# Fitting a pair of helices to a plant leucine-rich repeat protein

The starting design is a 92-residue minibinder that lays helices 4 and 5 across the strands and neighbouring loops of its target, a leucine-rich repeat-containing N-terminal plant-type domain-containing protein from Pentapetalae.

Target sequence: MTTSLALSSLALIAFWASLAAGNADGDALTALKQSLSDPDHALDSWDPNLVNPCTWFHITCNSNNRVVRLDLAGLNLGGVLVPQLGNLDTLQYLELFKNNIQGSIPAELGNLKSLLSFDLYNNNISGTIPPALGNLKQLLFLRLNENPLLSGAVPPEILSLPNLRQLDVSSTGVAGAPPAPAAFR

Starting binder: MSEEELYSEENARRLVEDEEALQELIEEARERLEEEGEDAIIPLYDFVDELYEVASEEVTDLEEYQEVKEAAFELSILADAALQEAIAEEAE

Backbone model:
Amino acid sequence: MTTSLALSSLALIAFWASLAAGNADGDALTALKQSLSDPDHALDSWDPNLVNPCTWFHITCNSNNRVVRLDLAGLNLGGVLVPQLGNLDTLQYLELFKNNIQGSIPAELGNLKSLLSFDLYNNNISGTIPPALGNLKQLLFLRLNENPLLSGAVPPEILSLPNLRQLDVSSTGVAGAPPAPAAFR
Amino acid sequence: MSEEELYSEENARRLVEDEEALQELIEEARERLEEEGEDAIIPLYDFVDELYEVASEEVTDLEEYQEVKEAAFELSILADAALQEAIAEEAE
């Protein structure tokens, strides 16, 4: 009896902790939705009243209902990215390519410790590449090409990332990109 | 079927409507990763991105979208595993 009650209480605590983490993911994505221009209504399924964002279009979650993919490519999105994206600490794939997104890359994206792929190519991103992206030790792909207003140099912290397979800054104002990775001839 | 044909936009448009074909693609991708190693990794990642892009354009039913999303995610897991193995071999 007592063991069964204790297990039920622990299960409820774990359940509520999972819900709180999913709500934090939904809060970050809601902040993004509010900052983006969405003339084609691609984000209409993003309902903040749902228990978590895992049924939203463009969102993929793991088995713990945490966001692992954000797939917003080719959706005619404008507006700017938000620092709150850095709160998606289970995010592995940030796919924002082929849009009209403007503004700078938030330095807070350097908090995405699980990130494998960051694609922002073919947008209107400006400013410089934050050195904080050098914190993304698991990063495999960083593709920022076709952002003519992006400027500066690739930070040394990014050039030294241990697993980086592809870094593309072509068709930008950025200099210092390495040649295409030899491992993928 | 060549890798360029297998991982084409045209094939992605066909696959988002055909769950059985998606499952067959997963097995074909697994076989290519085993046979071609690192040369098959980036093309598979890029095709996963294409599947999500095409699904976003063409699939309006949430349940159908979930099916495509699940298959695309499985493909990304295959690519991740192959790449982690390749990284480990480089450390040798």

Helix 4 faces a charged patch that includes the target's Arg69, Asp71, Glu95, Asp119 and Arg143. Helix 5 stretches from the target loop around Phe57, past Tyr93, to Asn163 and Arg165.

All structures and binding effects here are computed rather than measured, so they may be mistaken. Each mutant is made from, and compared with, the best design so far, called the reference.

## Helix 4 and the ends of helix 5

What does Asp46→Glu + Tyr52→Gln do on helix 4?

Result: The pair is predicted to impair binding. Glu46 keeps the salt bridge to the target's Arg143. Tyr52 lies against target residues Arg69 and Asp71 and hydrogen bonds to the arginine, whereas Gln52 touches and bonds to Asp71 alone. Binder Ser76 also settles against the target's Tyr93. Either mutation could be responsible, and neither is kept.

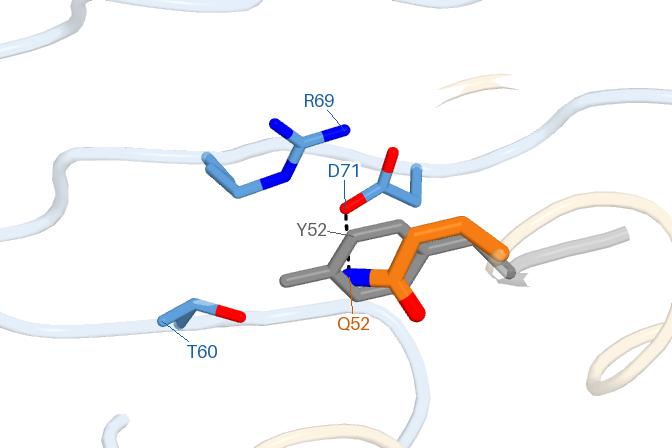
Tyr52→Gln beside target Thr60, Arg69 and Asp71, with the old side chain gray, the new one orange and target residues blue. Dashes in these pictures mark polar contacts in a single prediction; a bond that most other predictions lack is treated as absent in the text.

How does Leu62→Tyr + Ile87→Ser fare on helix 5?

Result: It is expected to hurt and is dropped. Tyr62 retains leucine's contact with the target's Phe57 and adds Thr55, while binder Tyr45 picks up target Leu140. Ser87, however, gives up isoleucine's packing against the target's Asn163 and only grazes Arg165. That loss may outweigh the gains, though the two mutations are not separated.

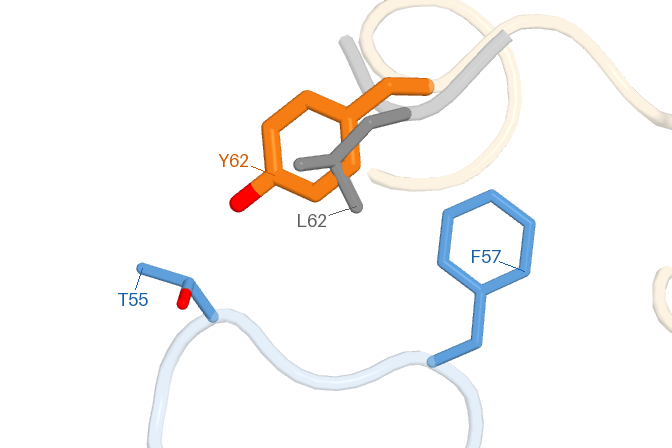
Leu62→Tyr with target Thr55 and Phe57.

What about Gln66→Trp + Glu90→Ser on the same helix?

Result: This mutant is predicted to impair binding severely, so the starting design remains the reference. Gln66 only brushes the target's Cys54 and Thr55, while tryptophan rests against Thr55. Ser90 loses glutamate's salt bridge to target Arg165, with nothing lasting in its place. The missing charge pair, the bulky ring or both could be at fault.

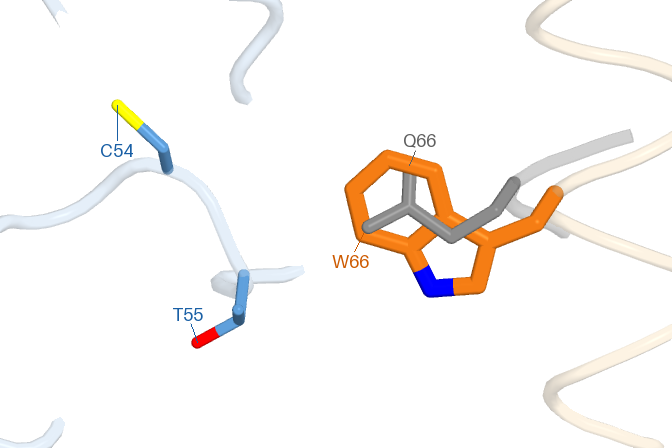
Gln66→Trp near target Cys54 and Thr55.

## The central strands

What happens with Ser76→Asn, midway along helix 5?

Result: It is expected to help, and the mutant becomes the reference. Serine hardly reaches the target's Arg69 and Tyr93. Asparagine hydrogen bonds to both and lies against the tyrosine, suggesting that its longer polar side chain spans the gap better. The gain comes despite binder Tyr52 losing its hydrogen bond to Arg69 and binder Leu83 losing contact with target Arg165.

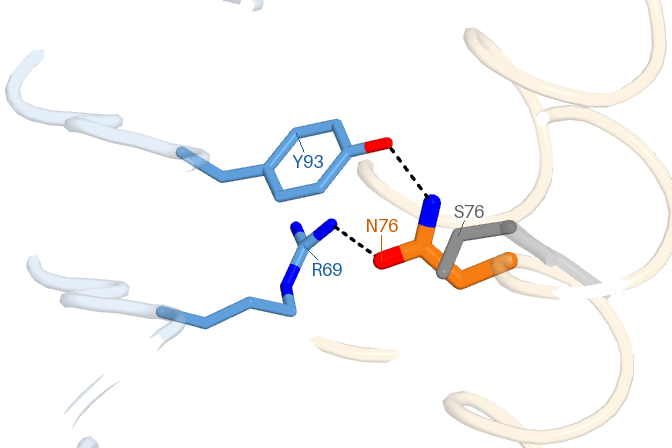
Ser76→Asn with target Arg69 and Tyr93.

What is the effect of Asp49→Asn + Ala86→Val, one on each helix?

Result: The pair is predicted to improve binding, and both mutations are carried forward. Asp49 forms salt bridges with the target's Arg69 and Arg143, but also sits close to its acidic Asp71, Glu95 and Asp119. Neutral Asn49 hydrogen bonds to Arg69, keeps touching target Phe97 and fits against Glu95. Val86 just skims target Arg165, where alanine has no lasting contact. Relief of charge repulsion is a plausible explanation, but neither mutation is tested alone.

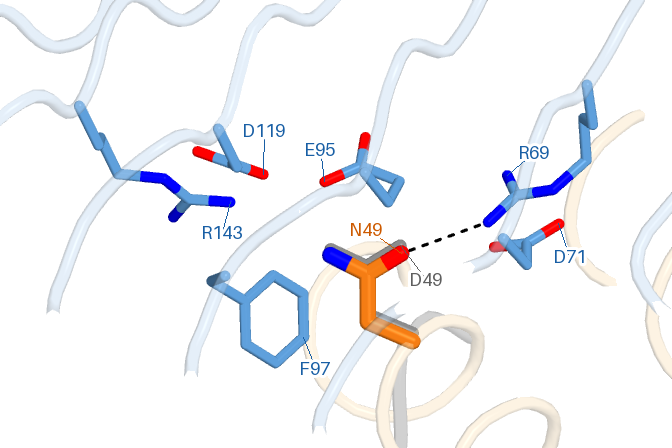
Asp49→Asn among target Arg69, Asp71, Glu95, Phe97, Asp119 and Arg143.

## Around the central patch

Does Glu57→Lys, at the end of helix 4, make a difference?

Result: Predicted binding is about the same, and Glu57 stays. The glutamate has no consistent partner, while lysine reaches Gly74 in a target loop. That added contact appears to be worth little.

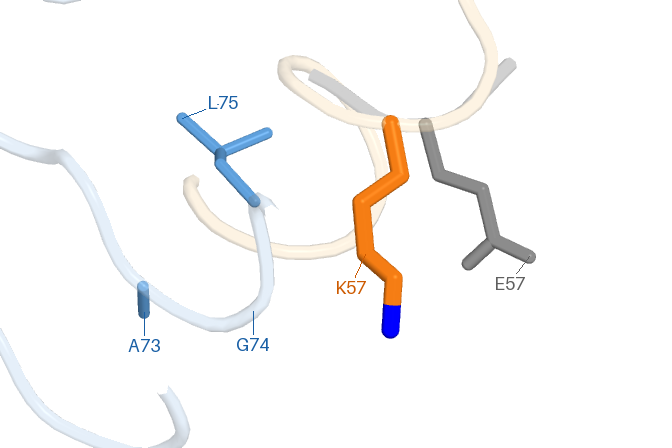
Glu57→Lys beside target Ala73, Gly74 and Leu75.

What comes of Phe73→Tyr on helix 5?

Result: It is expected to be neutral and is not adopted. Both rings sit against the target's Thr60, Val68 and Arg69, and the added hydroxyl finds no hydrogen bond across the interface.

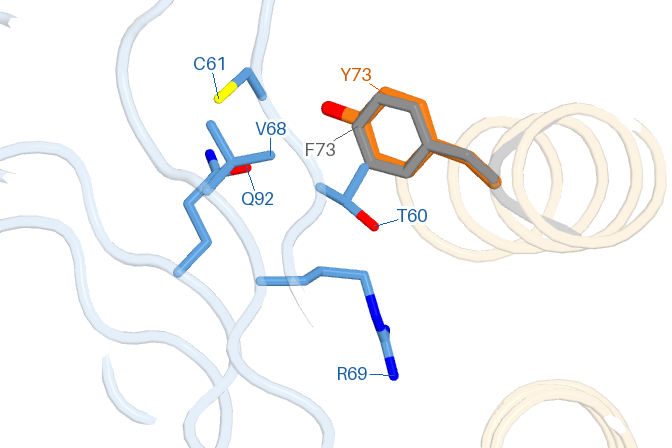
Phe73→Tyr with target Thr60, Cys61, Val68, Arg69 and Gln92.

How about Glu38→Arg + Val59→Ile, in helix 4 and the following loop?

Result: Little change in binding is predicted, so the reference stands. Arg38 replaces a salt bridge to the target's Arg165 with two neighbouring positive charges. Residue 59 makes only glancing contact with target Phe57 either way. The contacts do not explain why the charge reversal is tolerated.

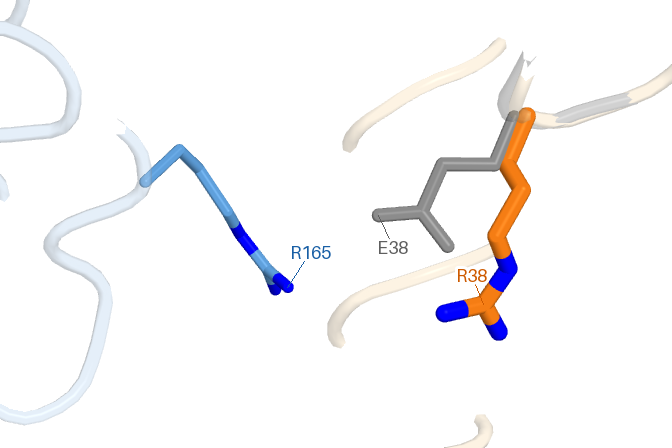
Glu38→Arg near target Arg165.

What does Ile87→Leu do toward the end of helix 5?

Result: It is expected to neither help nor hurt, and Ile87 remains. Both isomers lean on the target's Asn163, so the position of the branch seems unimportant.

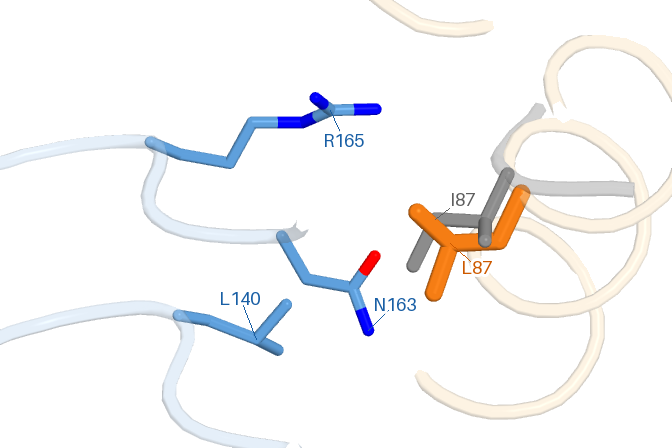
Ile87→Leu with target Leu140, Asn163 and Arg165.

## Over the target's Asp71 and Tyr93

How does Tyr52→Met fare on helix 4?

Result: Methionine is predicted to improve binding and joins the reference. Going into this change, Tyr52 hydrogen bonds to the target's Thr60 and lies against Arg69 and Asp71. Met52 keeps only the Asp71 contact.

Other binder residues adjust: Tyr45 gains packing with target Leu140, Tyr65 gains it with His58, and Phe73 exchanges Arg69 for Asn62. Meanwhile, binder Glu38 and Ile42 lose their links to target Arg165 and Gln166, respectively. A slim, flexible, nonpolar side chain may let the helices settle better, though the contacts alone do not establish this.

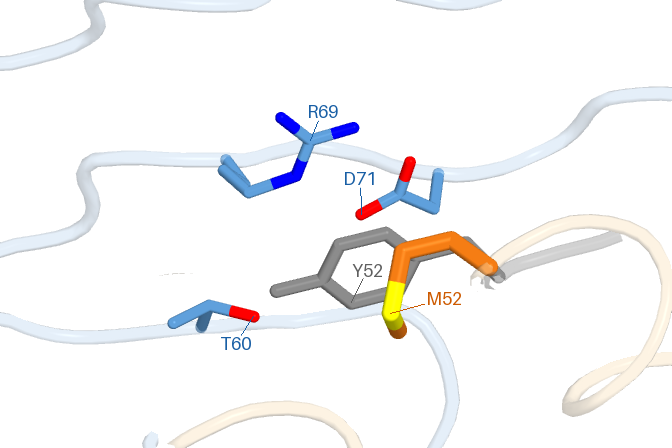
Tyr52→Met beside target Thr60, Arg69 and Asp71.

What follows from Asp80→Glu on helix 5?

Result: Binding is predicted to hold steady, and Asp80 is retained. The longer acid loses the hydrogen bond to the target's Tyr93 and merely brushes Gln92 and Leu116. Binder Glu38 regains its salt bridge to target Arg165, which may compensate.

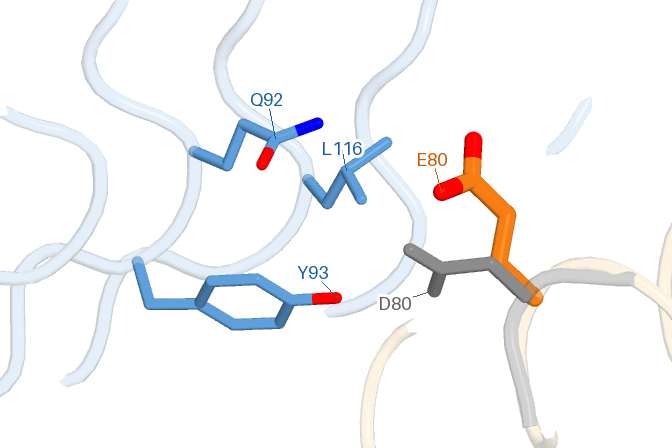
Asp80→Glu with target Gln92, Tyr93 and Leu116.

What happens with Asp46→Ser + Met52→Ile on helix 4?

Result: The combination is expected to hurt badly and is discarded. Ser46 loses the salt bridge to the target's Arg143 and finds no stable partner, while Ile52 touches target Arg69 as well as Asp71. Binder Asn49 loses the hydrogen bonds to target Glu95 and Asp119 that it makes in the current reference, and binder Tyr45 leaves Leu140.

New contacts, from binder Ile42 to target Phe184 and from binder Lys69 to the target's Trp56 backbone, do not make up the difference. A disrupted polar network is a plausible cause, but the branched isoleucine could share the blame with serine.

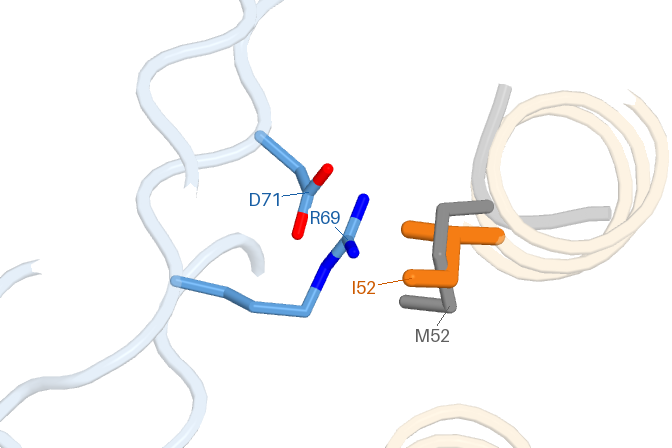
Met52→Ile beside target Arg69 and Asp71.

## The target loops at either end

What is the effect of Tyr65→Ile on helix 5?

Result: No clear change in binding is predicted, and Tyr65 stays. Isoleucine still meets the target's Phe57, but loses tyrosine's packing and backbone hydrogen bond with His58. Binder Phe73 also leaves target Thr60. Possible offsets are binder Glu53 meeting target Ala73 and binder Lys69 bonding to the backbone of target Trp56.

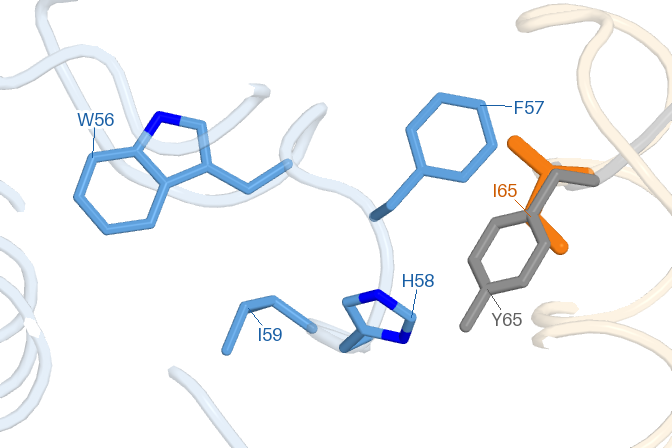
Tyr65→Ile with target Trp56, Phe57, His58 and Ile59.

Does Glu38→Asp, early in helix 4, change anything?

Result: It is expected to make little difference and is not kept. Glu38 scarcely reaches the target's Arg165 in this reference, and the shorter aspartate has no regular contact, so there seems to be little to lose.

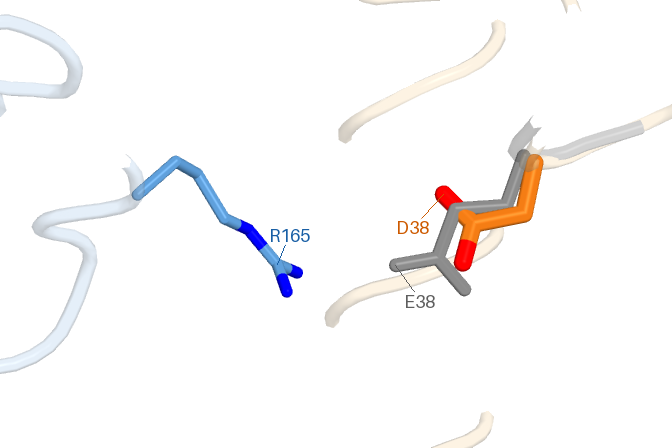
Glu38→Asp near target Arg165.

What does Leu62→Trp do early in helix 5?

Result: Predicted binding stays level, leaving Leu62 in place. Tryptophan preserves the contact with the target's Phe57, rests against Thr55 and hydrogen bonds to that residue's backbone. Why these additions bring no benefit is unclear from the contacts.

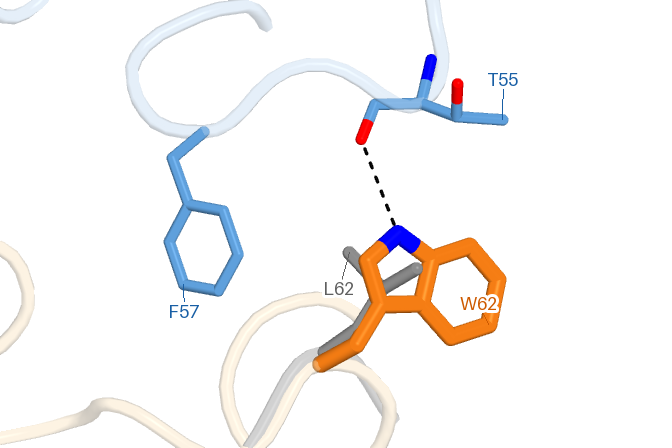
Leu62→Trp with target Thr55 and Phe57.

How does Ile87→Leu fare now that the binder carries Met52?

Result: It is again expected to be neutral, and the reference is unchanged. Leucine simply takes over isoleucine's contact with the target's Asn163.

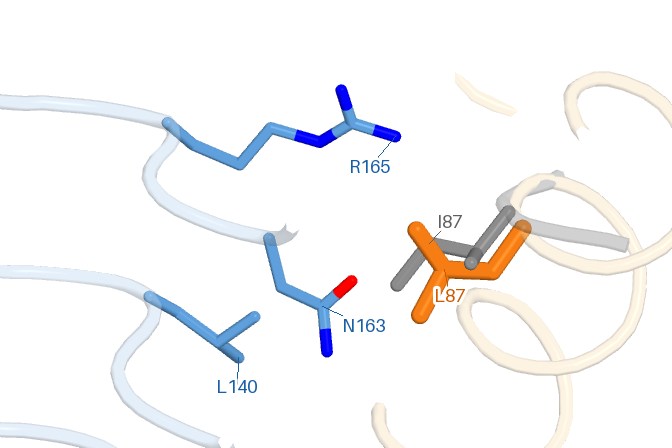
Ile87→Leu beside target Leu140, Asn163 and Arg165.

## The whole interface

The best design carries Asp49→Asn + Tyr52→Met + Ser76→Asn + Ala86→Val and is predicted to bind far better than the start, with a confidently modelled interface.

Final binder: MSEEELYSEENARRLVEDEEALQELIEEARERLEEEGEDAIIPLYDFVNELMEVASEEVTDLEEYQEVKEAAFELNILADAALQEVIAEEAE

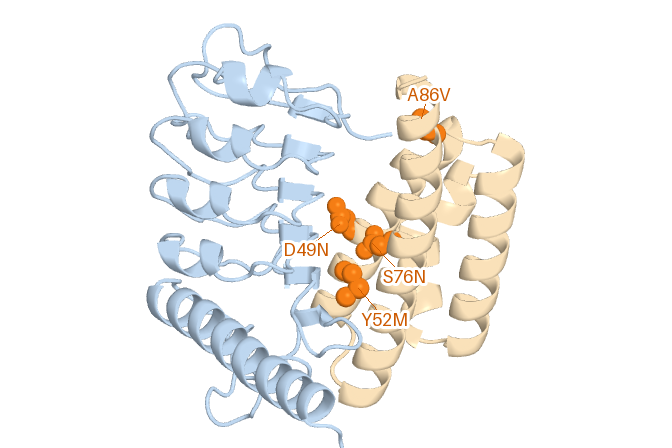
The final complex, with the target pale blue, the binder pale orange and side chains that differ from the start as orange spheres.

Over the target's central strands, the predictions favor neutral amides at binder positions 49 and 76. Both hydrogen bond to target Arg69, with Asn49 also bonding to Glu95 and Asp119 and Asn76 resting against Tyr93. The case for Asn76 is cleaner, since Asn49 arrives together with Val86. At binder position 52, over target Asp71, methionine is preferred to tyrosine.

Around this centre, the favored design uses nonpolar and aromatic side chains: Ile42 and Tyr45 on the target's Phe141, Leu62 and Tyr65 on its Phe57, Phe73 on its Val68 and Ile87 on its Asn163. Positions 62, 65, 73 and 87 each accept another such residue without predicted gain. The binder's Lys69 bonds to target backbone and its Glu53 pairs with target Lys98, though neither is varied.

The predictions also favor keeping the binder's acidic Asp46 and Glu90 opposite target Arg143 and Arg165. They caution against serine at 46, 87 or 90, and against an acid at 49 beside the target's own acids, although each of those warnings rests on a double mutant.